# Reshaping a minibinder against an actinomycete cupin

The target was a cupin domain-containing protein from Actinomycetes.

Target sequence: MVMSTNAVETLRYTKIETTADGGSAFVDGRIELSVREVATGVIPQAVGELASGGALFVRSGEFDSAPHTAPARQWVVMLRGSVEVTVTSGEKRVFAPGDLLLAADVDGLGHRTATLGDPPFEALYIAAPEEASAPAVPE

Starting minibinder: MKKYFFDASKEEQKEYFTIMESLREELAELLENGASPEEIEAQRKKQREALKEWRKEYPIFFL

Computed backbone of the complex, before any changes:
């Protein structure tokens, strides 16, 4: 299907967030994409901005983590292989290549992640900015 | 100052996991004991503050 100009499209993602009771939960999120002519003579493209910092590519073998909090607010994009994430309710979701996850439970009881299938597992981890003001005071 | 957590010494990496697991377990204990919303938020803040200290030295994330 050819994308139409001016149409609103979305990029869906899953967020892991800490709930008020200290647990973790999945929340479905959306990033609005704007269909635009990005350059003269180029077919219109649906474009969305992901506010982001540095990125790491990681290749690993199989793992099955103990419960843990996210070490940073970050986008996770599986490039090869799949992982299953379990939140505190016991709900599980599988993230396969191309799925977009925002790990945002930097506090709370955290979540568990396990690989599904055979290695290698490859992902991009992309820093996502905090929305709150930065309060840090240097030593 | 190192940029990546994987450049930390094995001792620093073990310290991170020990500290963060202890804070998580303390929250689990509070919840098991029926802690108030204020106590829960205070513990969550301890987790966030500990993480901010680690990220001053290792701003790039890891699994």
């Amino acid at each position: 299907m050819v994308m139409s100009t001016n149409a609103v499209e979305t990029l869906r993602y899953t967020k892991i967030e800490t709930t008020a009771d200290g647990g973790s939960a999945f929340v479905d999120g959306r990033i609005e994409l704007s269909v635009r002519e990005v350059a003269t003579g180029v077919i219109p493209q649906a474009v969305g901005e992901l506010a982001s910092g540095g990125a790491l590519f990681v290749r690993s073998g199989e793992f099955d983590s103990a419960p843990h909090t996210a070490p940073a607010r970050q986008w996770v994009v599986m490039l090869r292989g799949s992982v299953e994430v379990t939140v505190t309710s016991g709900e599980k979701r599988v993230f396969a290549p191309g799925d977009l996850l925002l790990a945002a439970d930097v506090d709370g009881l955290g979540h568990r992640t396990a690989t599904l299938g055979d290695p290698p597992f490859e992902a991009l981890y992309i820093a996502a900015p905090e929305e709150a003001s930065a309060p840090a005071v240097p030593e | 100052m190192k940029k990546y957590f994987f450049d930390a010494s094995k001792e620093e990496q073990k310290e991170y996991f020990t500290i963060m697991e202890s804070l998580r377990e303390e929250l689990a204990e509070l919840l098991e004991n029926g802690a108030s919303p204020e106590e829960i938020e205070a513990q969550r803040k301890k987790q966030r503050e500990a993480l901010k200290e680690w990220r001053k030295e290792y701003p790039i994330f890891f699994l």

All structures and binding outcomes here are computational predictions, and none came from an assay.

## The helices and the target's D107–L109 loop

Round 1 tried L31V/R44F, which brought a large loss in predicted affinity. On the binder's second helix, R44 had formed a salt bridge with target D107. Phenylalanine lay against the same area but could not pair with the charge. On the first helix, the shorter V31 let go of target L109. Either loss could have mattered, and the starting design remained the parent.

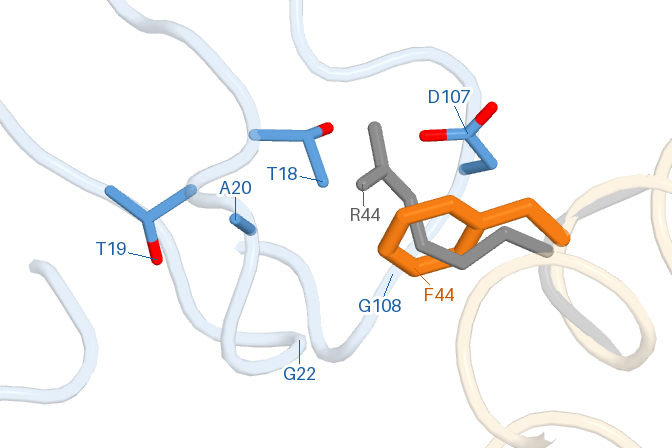
R44F near target T18, G22, D107 and G108, with the old side chain in gray, the new one in orange and target residues in blue. Here and below, any dashes link polar atoms that lie close in one sampled model; the text goes by what most predictions agree on, which may be fewer bonds.

As for A28L/P59R in round 2, the binder ended up binding better in the model. On the first helix, A28 had only grazed target L109, whereas leucine reached far enough for a hydrophobic contact. In the binder's C-terminal tail, R59 hydrogen bonded to the backbone of target G54, where proline had made no lasting contact. Either could have helped, and both were carried forward.

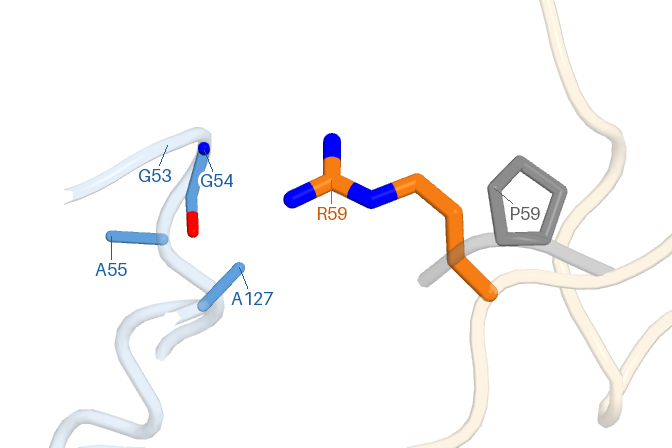
P59R beside target G53, G54, A55 and A127.

In round 3's E29A/W54F variant, predicted recognition of the target was better. Neither position, one on each helix, touched the target steadily before or after, so the contacts do not explain the gain. This variant became the parent.

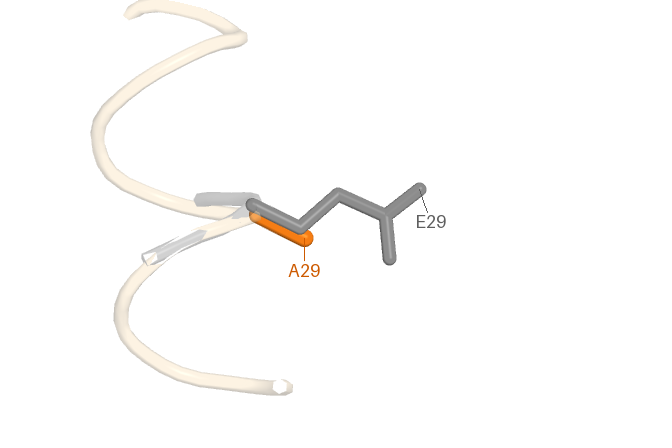
E29A, with no target residue close enough to be drawn.

## Around the target's P71 and L109

Round 4's L51F/I60A produced a steep drop in predicted affinity. L51, on the second helix, had nestled against target P71 and V106, and phenylalanine kept those contacts while extending to A72. In the tail, I60 had also rested on P71, which alanine hardly reached. Crowding at one position or a gap at the other may have spoiled the fit, and both were discarded.

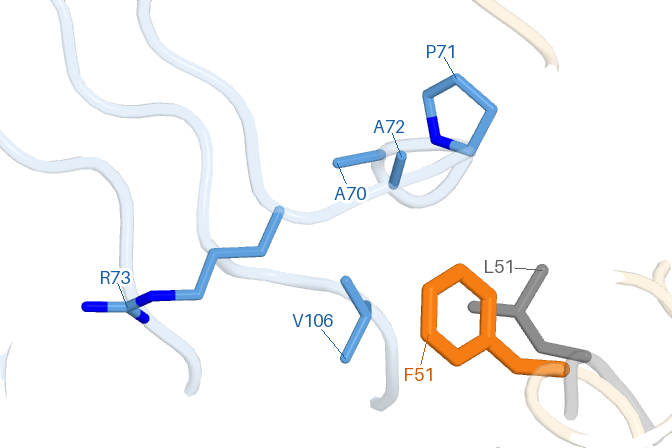
L51F among target P71, A72 and V106.

With L31V/P37A in round 5, the binder was expected to bind about as well as before. V31 only brushed target L109 and D21, while binder I40 picked up a contact with D21. Position 37, on the second helix, stayed clear of the target. The parent was kept. Tolerance of valine here pointed to R44F as the likelier problem in round 1, although the parent had since changed.

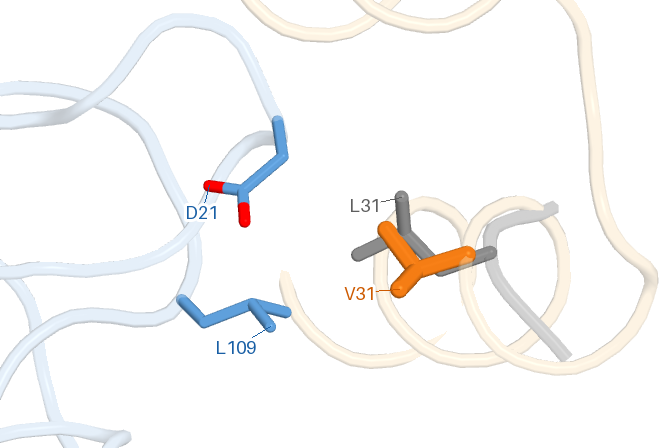
L31V next to target D21 and L109.

In the E15H/L31V/R55Q variant of round 6, computed recognition was intact. R55, on the second helix, had leaned against target A72, and glutamine instead hydrogen bonded to the backbone of P71, perhaps an even trade. V31 again loosened its hold on target L109, and position 15 on the first helix made no steady contact. Nothing was carried forward.

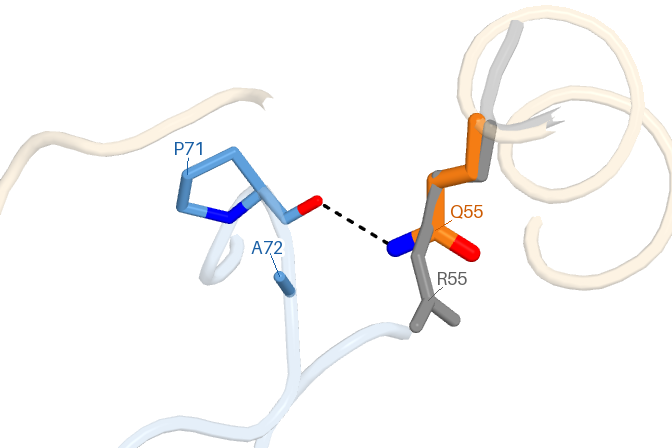
R55Q beside target P71 and A72.

Round 7 tested L31V/R55Q and left predicted affinity level with the parent's. The same exchanges appeared, with Q55 bonding to the target's P71 backbone and binder I40 meeting target D21 as position 31 shrank. The parent stayed, and comparison with round 6 suggested that E15H had made little difference.

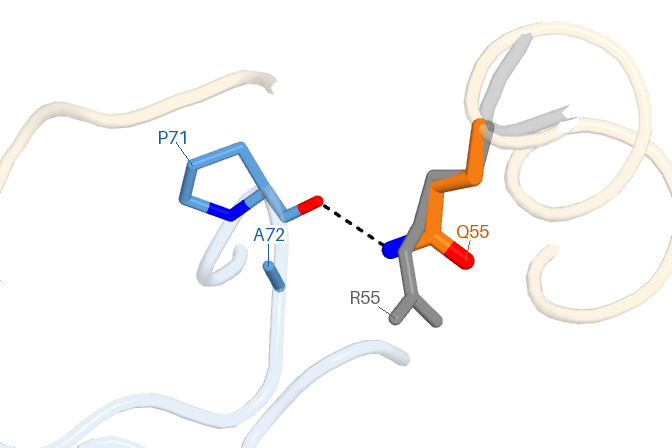
R55Q with target P71 and A72.

As for Y4L/E25Q/L31V in round 8, modelled binding improved. In the binder's N-terminal loop, leucine took over tyrosine's contact with target L56, and nearby F6 gained one with target V58. Q25, on the first helix, made no steady contact, and V31 behaved as before. Since L31V had featured in several neutral variants, the other substitutions were the likelier source, perhaps through a snugger hydrophobic fit around L56. All three entered the parent.

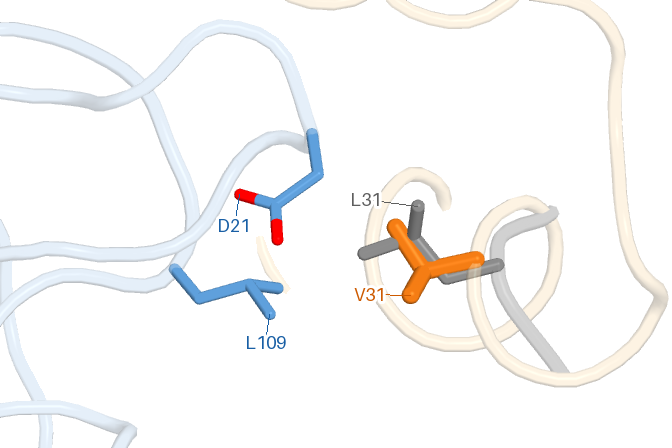
L31V near target D21 and L109.

In round 9's Q47Y/R55N variant, predicted recognition was far poorer. On the second helix, Q47 had lain along target D107 and G108 and hydrogen bonded to the G108 backbone. The bulkier tyrosine gave up that bond for one to target T69. N55 bonded to the target's P71 backbone just as the tolerated glutamine had, so suspicion fell mainly on Q47Y. Neither was kept.

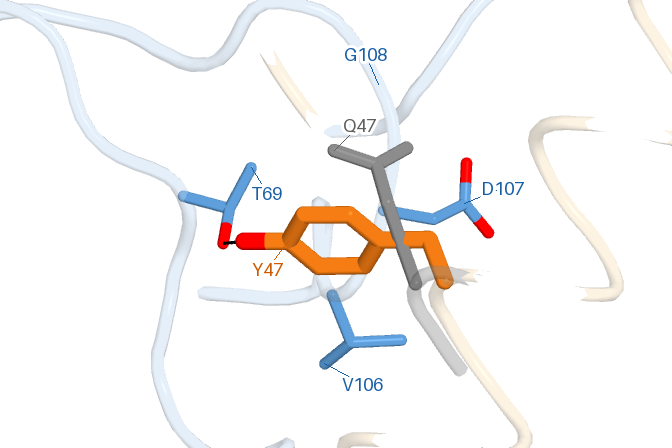
Q47Y among target T69, V106, D107 and G108.

## The binder's tail and the helices beside it

Round 10's L51K/F61I lowered predicted affinity. Lysine replaced leucine's hydrophobic contact at target V106 with hydrogen bonds to T69 and the backbones of A70 and V106. In the tail, F61 had covered target L56, Y125 and A127, and isoleucine exchanged A127 for V58. Binder L63 also lost touch with target L101. The new bonds may not have repaid the cost of tucking a charge into the interface, though F61I could equally have been responsible. The parent stood.

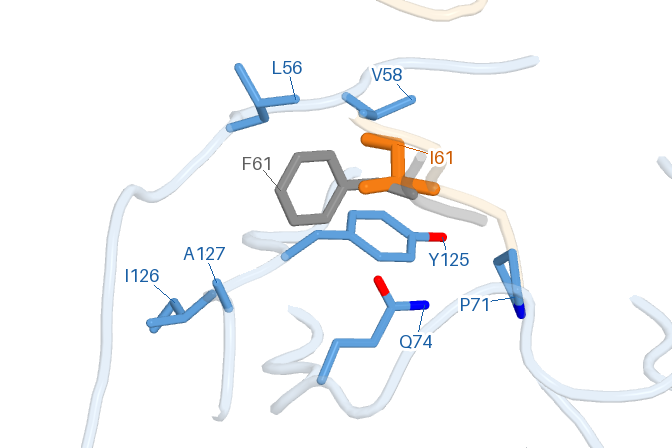
F61I facing target L56, V58, Y125 and A127.

With R55T/F62V in round 11, the binder ended up binding worse in the prediction. T55 lost target A72 and only skimmed P71, without the hydrogen bond glutamine had offered. V62 still touched target H68 and P71, but the backbone hydrogen bond from this position to target Q74 disappeared. An aromatic ring may help hold the tail in place for that bond. The pair was dropped.

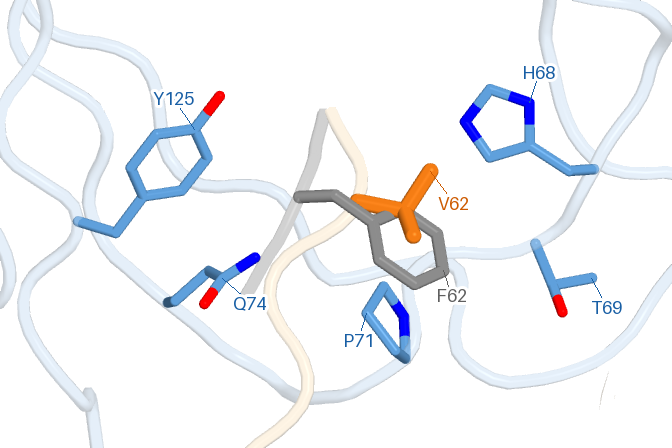
F62V near target H68, P71 and Q74.

In round 12's L28D/Q47L/F61Y variant, computed recognition was far poorer. The complex could not be modelled reliably, so the new contacts were unknown. Chemically, aspartate put a charge where leucine had met target L109, L47 had no amide to bond with target G108, and Y61 added a hydroxyl where the ring had covered target L56, Y125 and A127. No single cause could be isolated, and none of the three was retained.

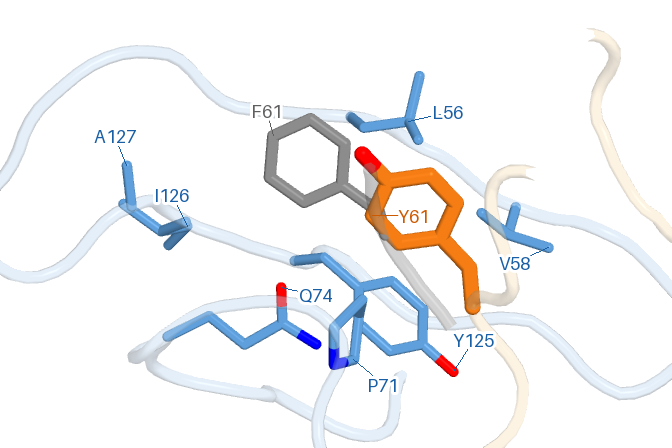
F61Y with target L56, V58, Y125 and A127.

Round 13's F6L/R55Q left predicted affinity about unchanged. Binder F6 had rested on target L56 and V58, whereas leucine only brushed L56. Q55 again swapped target A72 for a bond to the P71 backbone. The ring at position 6 therefore looked dispensable, but the parent was not replaced.

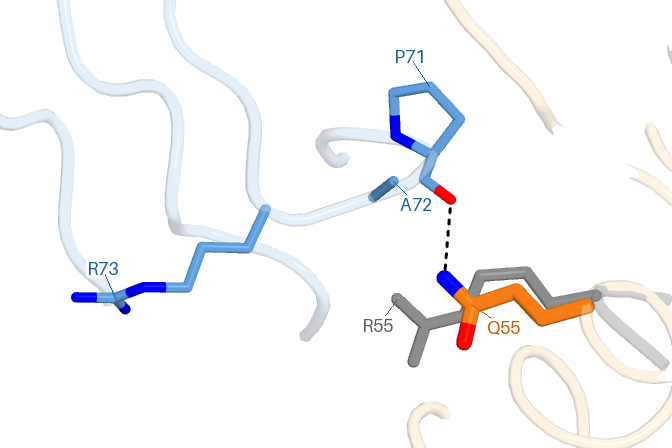
R55Q beside target P71, A72 and R73.

As for R24L/V31M/L63N in round 14, the binder was predicted to bind worse. On the first helix, L24 still touched target L109 but lost arginine's hydrogen bond to its backbone, while M31 reached target G22 and L109. The binder's last residue, L63, had sat among target V76, L101, T113 and Y125. Asparagine lost V76 and L101, along with a backbone bond to target H111. A polar side chain plausibly suited this greasy pocket poorly, though R24L may have contributed. All three were set aside.

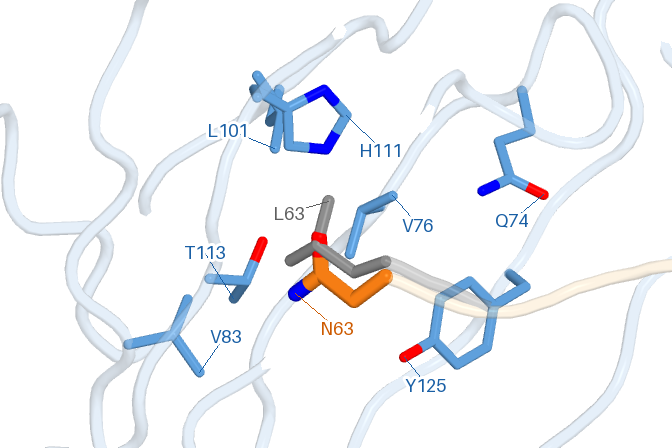
L63N among target V76, L101, H111, T113 and Y125.

In round 15's E15D/S22N/R55Q variant, predicted recognition held steady. Positions 15 and 22, on the first helix, had no lasting target contact in either form, and Q55 made its familiar bond to the target's P71 backbone. Contacts shifted around binder F6, R59 and F61 with no apparent net effect, and the parent stayed.

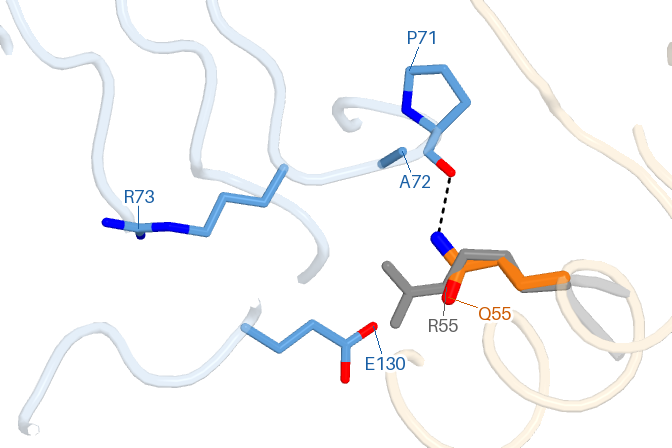
R55Q near target P71, A72, R73 and E130.

## Both ends of the helical interface

Round 16's L27H/Q47E caused a large loss of predicted affinity. On the first helix, histidine kept leucine's contacts with target G108 and L109 and added G22, but brought a polar ring to a nonpolar spot. E47 preserved the hydrogen bond to target G108 while placing a negative charge close to D107. Repulsion was a likely cause, although L27H could not be ruled out. Both were rejected.

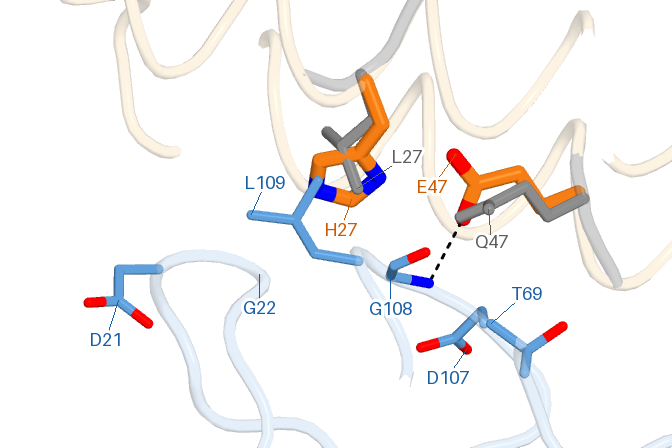
L27H and Q47E around target G22, D107, G108 and L109.

With F6V/R55Q/E57T in round 17, the binder was expected to bind much as before. V6 lost target L56 and V58 altogether, further evidence that position 6 contributed little. Q55 bonded to the target's P71 backbone, and position 57 on the second helix made no steady contact either way. The parent was retained.

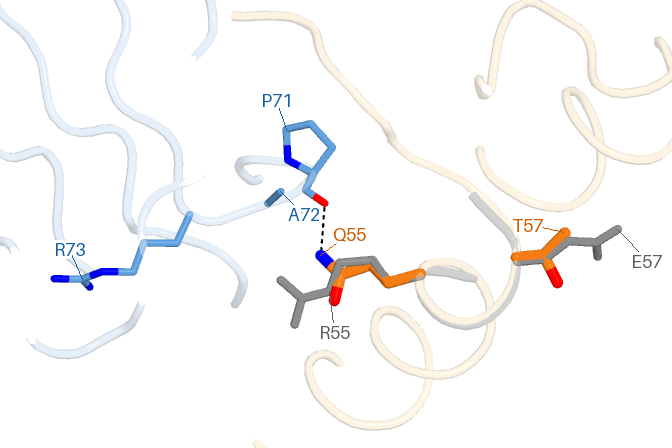
R55Q and E57T, with target P71, A72 and R73.

In the V31L/F62Y variant of round 18, modelled recognition was intact. Restoring L31 recovered the firmer contact with target L109 at the expense of binder I40's contact with D21. Unlike valine, tyrosine at 62 preserved the backbone bond to target Q74 as well as the contacts with H68 and P71, consistent with a preference for an aromatic ring. Neither substitution was adopted.

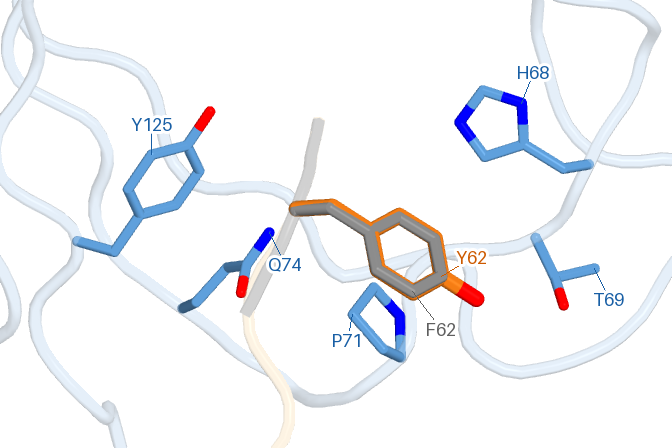
F62Y beside target H68, P71 and Q74.

Round 19's E15K/L28A/V31L gave roughly the parent's predicted affinity. A28 drew back from target L109 while L31 closed in on it, and K15 made no steady contact. A leucine at either 28 or 31 may have been enough to cover L109. The parent stayed.

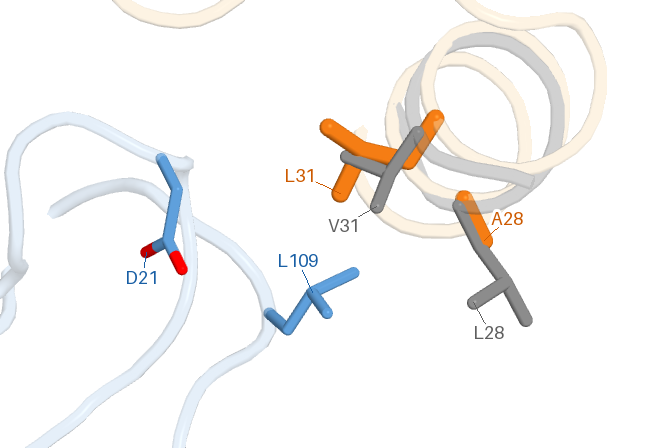
V31L and L28A around target D21 and L109.

## What the predictions favor

The best design was the round 8 variant, carrying Y4L/E25Q/A28L/E29A/L31V/W54F/P59R. It was predicted to bind far better than the starting design, and its interface was modelled with confidence.

Final minibinder: MKKLFFDASKEEQKEYFTIMESLRQELLALVENGASPEEIEAQRKKQREALKEFRKEYRIFFL

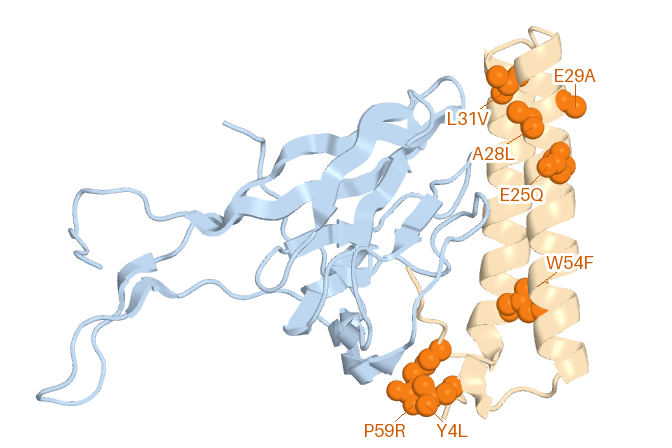
The final complex, with the target in pale blue, the binder in pale orange and side chains that differ from the start as orange spheres.

Because substitutions always came in groups, the preferences at single positions are inferences. Around target D107, the predictions favor binder R44 and R48 for salt bridges, with a neutral Q47 bonding to the G108 backbone. At target L109, they favor hydrophobic cover from binder L27 and a leucine at 28 or 31, with R24 bonding to the backbone. Binder L51 and I60 supply medium-sized aliphatic side chains for target P71.

In the tail, the predictions favor F61 against target L56, Y125 and A127, phenylalanine or tyrosine at 62 against target H68 and P71, and L63 in the pocket formed by target V76, L101, T113 and Y125. Binder L4 and R59 each arrived in an improved variant, though R59's contacts came and went. Binder positions 6 and 15 were forgiving, and 55 accepted arginine or glutamine.

The changes to avoid are those that accompanied predicted losses: removing the positive charge at binder position 44, putting an acidic, aromatic or aliphatic side chain at 47, making 27, 28, 51 or 63 polar, enlarging 51, and shrinking the tail's hydrophobic residues.